# Nanobody replacements against a helix-turn-helix regulator

The target is a helix-turn-helix transcriptional regulator from Oceanospirillales.

Target sequence: MNEPTNVQIINDNAGQPAFAVVPYSEWLKLSAHASDEALIPHEVVEIMVNKNVSLLSAWRRFKKLTQAEMGQRLNTTQAAVAQLEAVGNTPHEATLHRWANALNVSVDALRED

Starting nanobody, numbered sequentially rather than by an antibody scheme: QVQLVESGGGSVQAGGSLRLSCAASGNTSSIYALGWFRQAPGKEREGVAALYVSSGSTYYADSVKGRFTVSLDNAKNTVYLQMNSLKPEDTALYYCAAWVLRRRGGYTFSRVYRYWGQGTQVTVSA

Every structure and every effect on binding described here comes from computation, and none has been measured.

## CDR3 and CDR2 side chains

The first mutant carries S110W and Y113R in CDR3. Binder S110 only grazes target I40, while Y113 rests against target D113. Predicted binding is weaker, so the starting nanobody remains the working design. The mutant has no reliable pose; tryptophan may be too bulky here, but either replacement could be responsible.

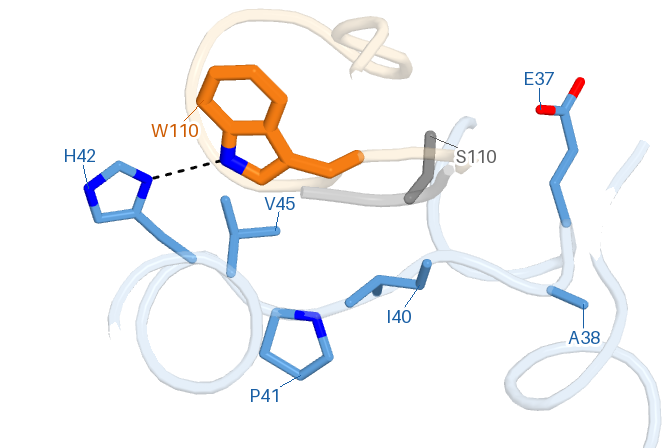
S110W near target E37, A38 and I40, with the old side chain gray, the new one orange and target residues blue. These views use one predicted model apiece and draw its polar contacts as dashes; the text follows the consensus of the predictions, so the two can differ.

Y52F removes the hydroxyl from a CDR2 tyrosine that hydrogen-bonds to target N50 and lies against E46, V49 and N50. Its partner, T108V, alters a CDR3 residue touching target L39. The pair underperforms in silico and is dropped. Its placement is uncertain, though phenylalanine cannot make the bond to N50, a plausible cost.

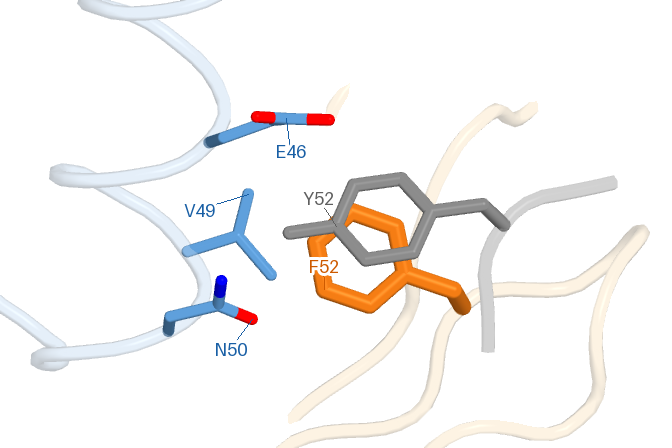
Y52F beside target E46, V49 and N50.

R102Y and F109S both fall in CDR3. Binder R102 has no steady partner, whereas F109 pairs its backbone with that of target I40 and leans on H42 and V45. The mutant underperforms the working design in silico. No dependable pose emerges, but serine is probably too small and polar to cover that patch.

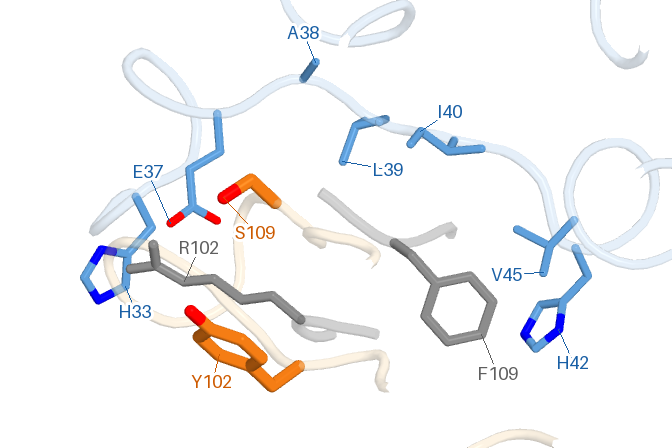
F109S and R102Y, overlaid on the earlier design's pose, near target E37, I40, H42 and V45.

Y59W in CDR2 comes with R114L in CDR3. Binder Y59 touches target N50 and hydrogen-bonds to its backbone; R114 bonds to the backbone of target V53 and forms a salt bridge with E112. Predicted binding is much weaker. The new contacts are unresolved, although leucine's inability to donate side-chain hydrogen bonds may contribute.

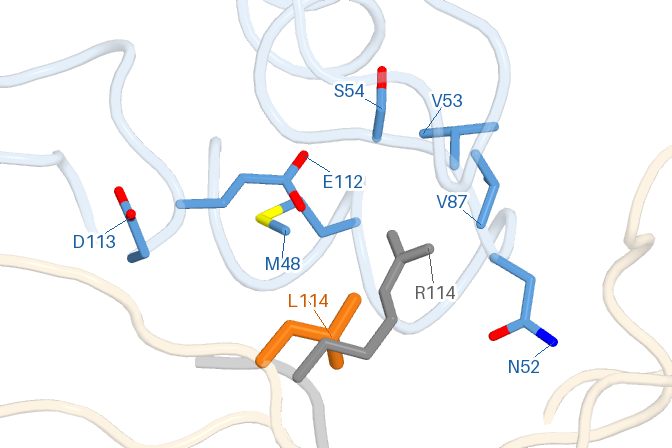
R114L near target M48, V53 and E112.

Y52I and R114H replace the tyrosine bonded to target N50 and the arginine that reaches target V53 and E112. This mutant underperforms in silico and cannot be placed with confidence. Both new side chains are shorter, so they may fall short of the old partners.

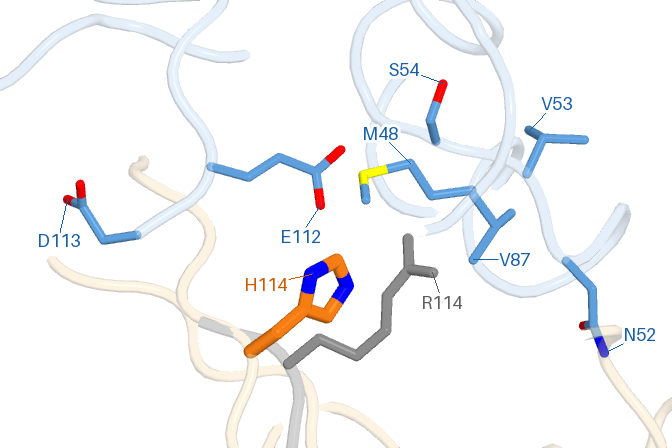
R114H with target V53, E112 and D113.

S110Y and Y113P change the binder's light touch on target I40 and its contact with target D113. The result is weaker predicted binding, with no trustworthy pose. Proline restricts the backbone and could disturb neighbouring binder V112, whose main chain bonds to that of target D113.

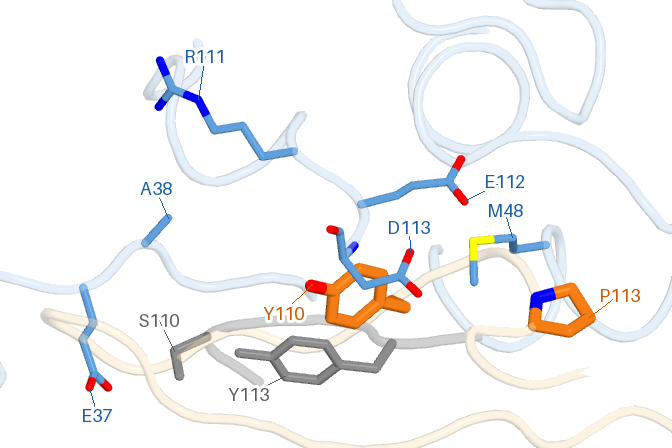
S110Y and Y113P, superposed on the earlier design's pose, near target E37, A38 and D113.

F109R puts a charge where the binder meets target H42 and V45, and R114Y puts a ring where it meets V53 and E112. Together they underperform by a wide margin in silico. The geometry is unsettled, but arginine plausibly suits the nonpolar V45 surface poorly, and tyrosine may not reproduce the bonding of R114.

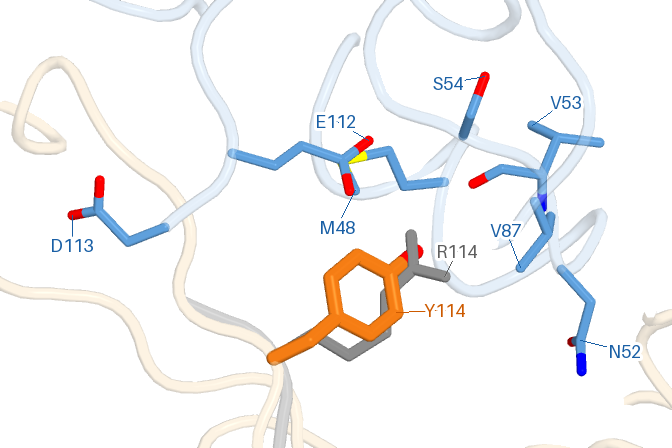
R114Y among target M48, V53 and E112.

Y52F returns, now with R114G, removing the groups that bond to target N50, V53 and E112. Binding is predicted to be far weaker, and no clear pose results. The loss exceeds that of Y52F with T108V, which hints that the arginine matters, though neither mutant isolates it.

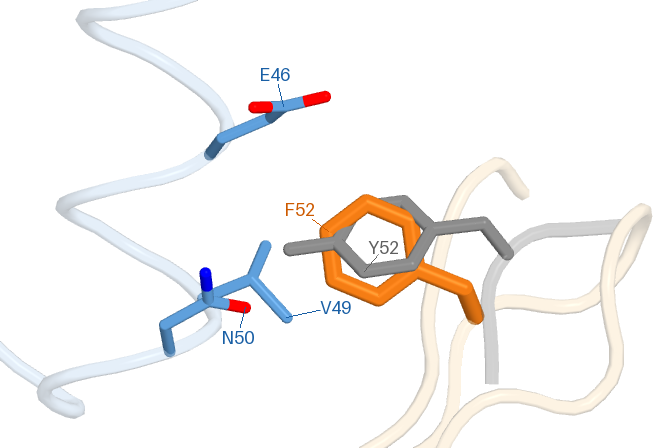
Y52F facing target E46, V49 and N50.

## Contacts along target L39 to N50

Y32H changes a CDR1 tyrosine that hydrogen-bonds to target H42 and touches V45, while T108L enlarges the residue on target L39. This pair underperforms heavily in silico. Without a credible pose the cause stays open; the smaller, more polar histidine may cover V45 less well.

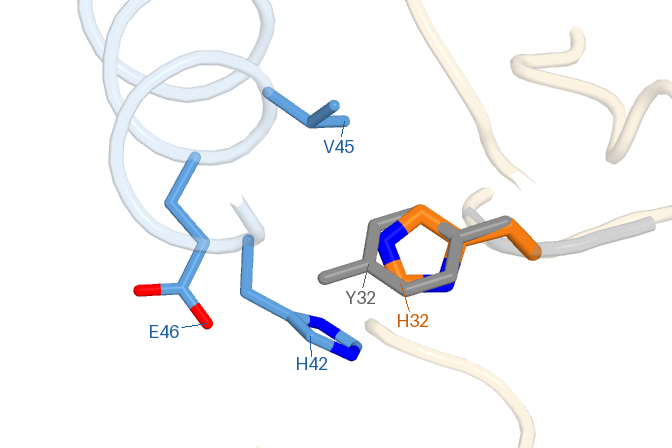
Y32H, laid onto the earlier design's pose, beside target H42, V45 and E46.

Y52W enlarges the ring against target E46, V49 and N50, and F109K replaces the ring against H42 and V45. Predicted binding is much weaker, leaving the starting nanobody as the working design. The model offers no firm placement. Crowding near target N50 and a charge against V45 are both possible costs.

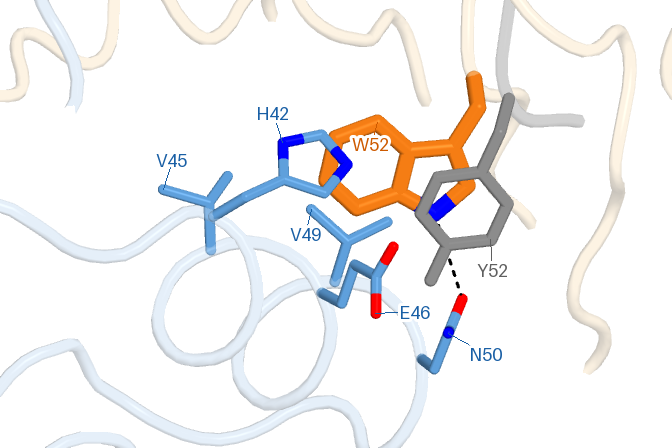
Y52W near target E46, V49 and N50.

W99V and T108M shrink one CDR3 residue and lengthen another. Binder W99 lies on target M48 and V49, and T108 on L39. The mutant far outperforms the start in silico and becomes the working design.

Binder V99 retains target M48, while M108 spreads across L39, I40 and P41. Elsewhere, binder R45 gains target V87, A50 gains V49 and V112 gains L55, although Y52 leaves E46. Flexible methionine seems to suit this nonpolar stretch, and removing tryptophan may let the binder settle differently. Their contributions cannot be separated.

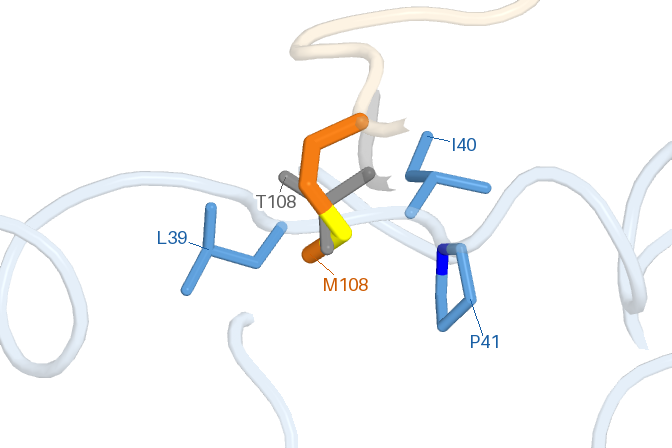
T108M against target L39, I40 and P41.

On this background, Y52I is paired with R114L. Binder Y52 touches target V49 and bonds to N50; R114 touches target M48 and bonds to E112 and the V53 backbone. Predicted binding is far weaker, and neither replacement is kept.

Binder I52 holds only V49, and L114 merely brushes target E112 and D113. Binder Y59 gains a hydrogen bond to N50, while A50 loses V49. The likely problem is that aliphatic side chains leave the old polar partners unserved.

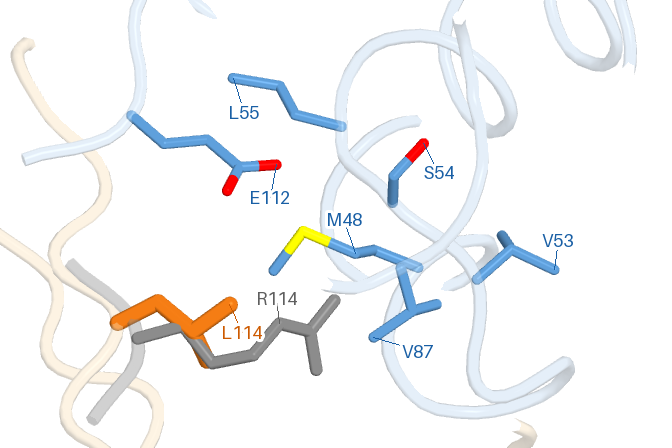
R114L beside target M48, V53 and E112.

## CDR3 against the target's loops, and CDR2 at N50

F109I and S110V alter adjacent CDR3 residues. Binder F109 covers target H42 and V45 and shares a backbone bond with I40; S110 only skims target A38, I40 and D108. Predicted binding is stronger, and both replacements join the working design.

Binder I109 keeps the old contacts and also nestles against I40, while V110 meets target E37. Binder R102 gains a salt bridge to E37 and Y107 a backbone hydrogen bond to H42, though Y32 loses its bond to H42 and R104 leaves L39. The branched side chains may favor an extended backbone that fits this target loop.

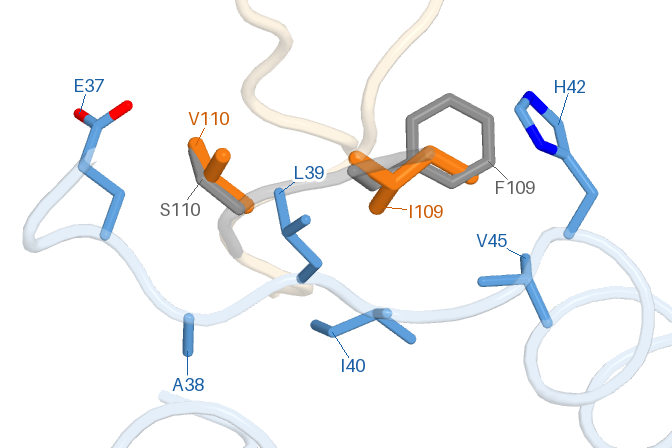
F109I and S110V with target E37, I40, H42 and V45.

Y59R and Y113K put positive charges in place of tyrosines resting on target N50 and D113, respectively. The mutant outperforms the working design in silico and takes its place.

Binder R59 touches and hydrogen-bonds to N50, and K113 lies along target E112 and D113. Binder R114 trades its E112 salt bridge for backbone-mediated bonds with target M48 and E112, and V99 takes over from A50 on target V49. Lysine plausibly complements the acidic patch even without a salt bridge, but the gain could equally come from R59.

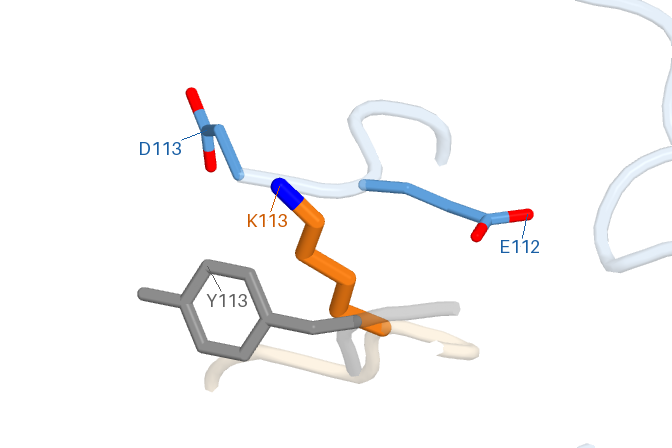
Y113K next to target E112 and D113.

Y32H is combined with I109R. Binder Y32 now lies on target V45 and V49, and I109 on I40, H42 and V45. The pair underperforms sharply in silico and is discarded. No convincing pose forms, but the outcome fits the earlier mutants that brought polar or charged groups to the V45 surface.

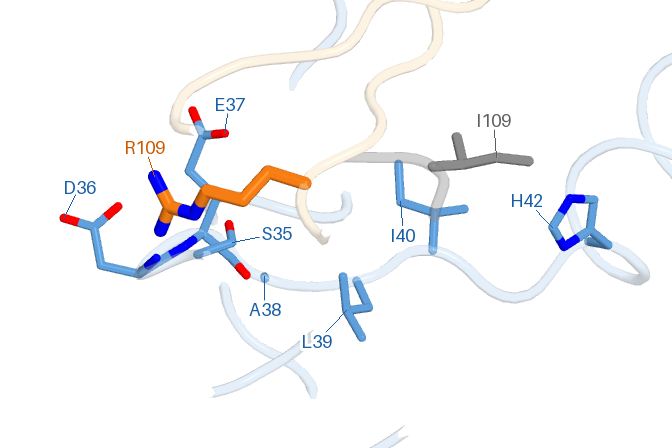
I109R, placed on the earlier design's pose, near target E37, I40 and H42.

R111V removes the binder arginine that forms a salt bridge with target D113, and V112I enlarges a residue seated against target I40, M48 and L55. Predicted binding is much weaker, so the working design stands.

Binder V111 scarcely reaches the target, while I112 adds V45. Binder R104 gains contact with target E37, and R114 recovers its E112 salt bridge but loses its bond to M48. Binder V99 and K113 lose target V49 and E112, respectively. The missing D113 bridge, crowding by isoleucine, or both may explain the drop.

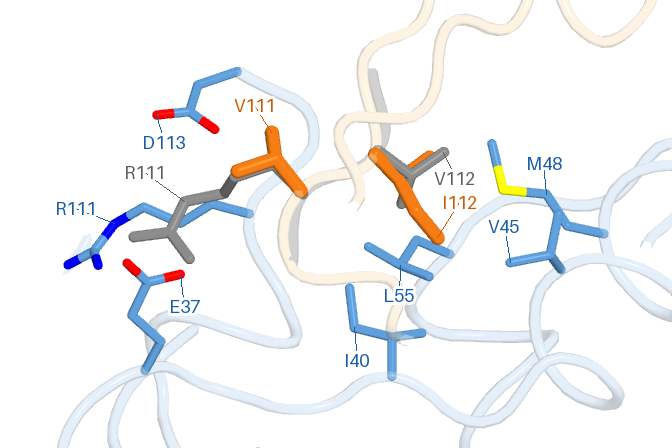
V112I and R111V near target I40, V45, M48, L55 and D113.

## The whole interface

The best design carries Y59R, W99V, T108M, F109I, S110V and Y113K. Its modelled interface is confident, and its predicted binding is far stronger than that of the start.

Final sequence: QVQLVESGGGSVQAGGSLRLSCAASGNTSSIYALGWFRQAPGKEREGVAALYVSSGSTRYADSVKGRFTVSLDNAKNTVYLQMNSLKPEDTALYYCAAVVLRRRGGYMIVRVKRYWGQGTQVTVSA

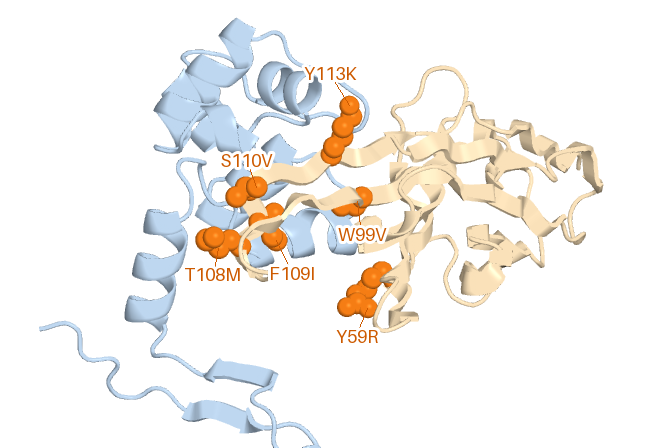
The final complex, with the target pale blue, the binder pale orange and side chains that differ from the start as orange spheres.

The predictions favor a nonpolar core over target L39, I40, V45, M48, V49 and L55, supplied by binder Y32, V99, L101, M108, I109 and V112. Fit appears to matter more than bulk: the largest gain pairs a smaller residue at 99 with a longer, flexible one at 108.

Around that core, they favor hydrogen-bonding side chains at binder 52 and 59 for target N50, and basic ones near the acidic loops: binder R102 and R104 at target E37, and R111, K113 and R114 at target E112 and D113.

They disfavor mutants that replace binder Y52 or R114, put histidine at 32, place polar or charged residues at 109 or large rings at 110, or combine R111V with V112I. Because every replacement comes paired with another, each single-position preference remains an inference.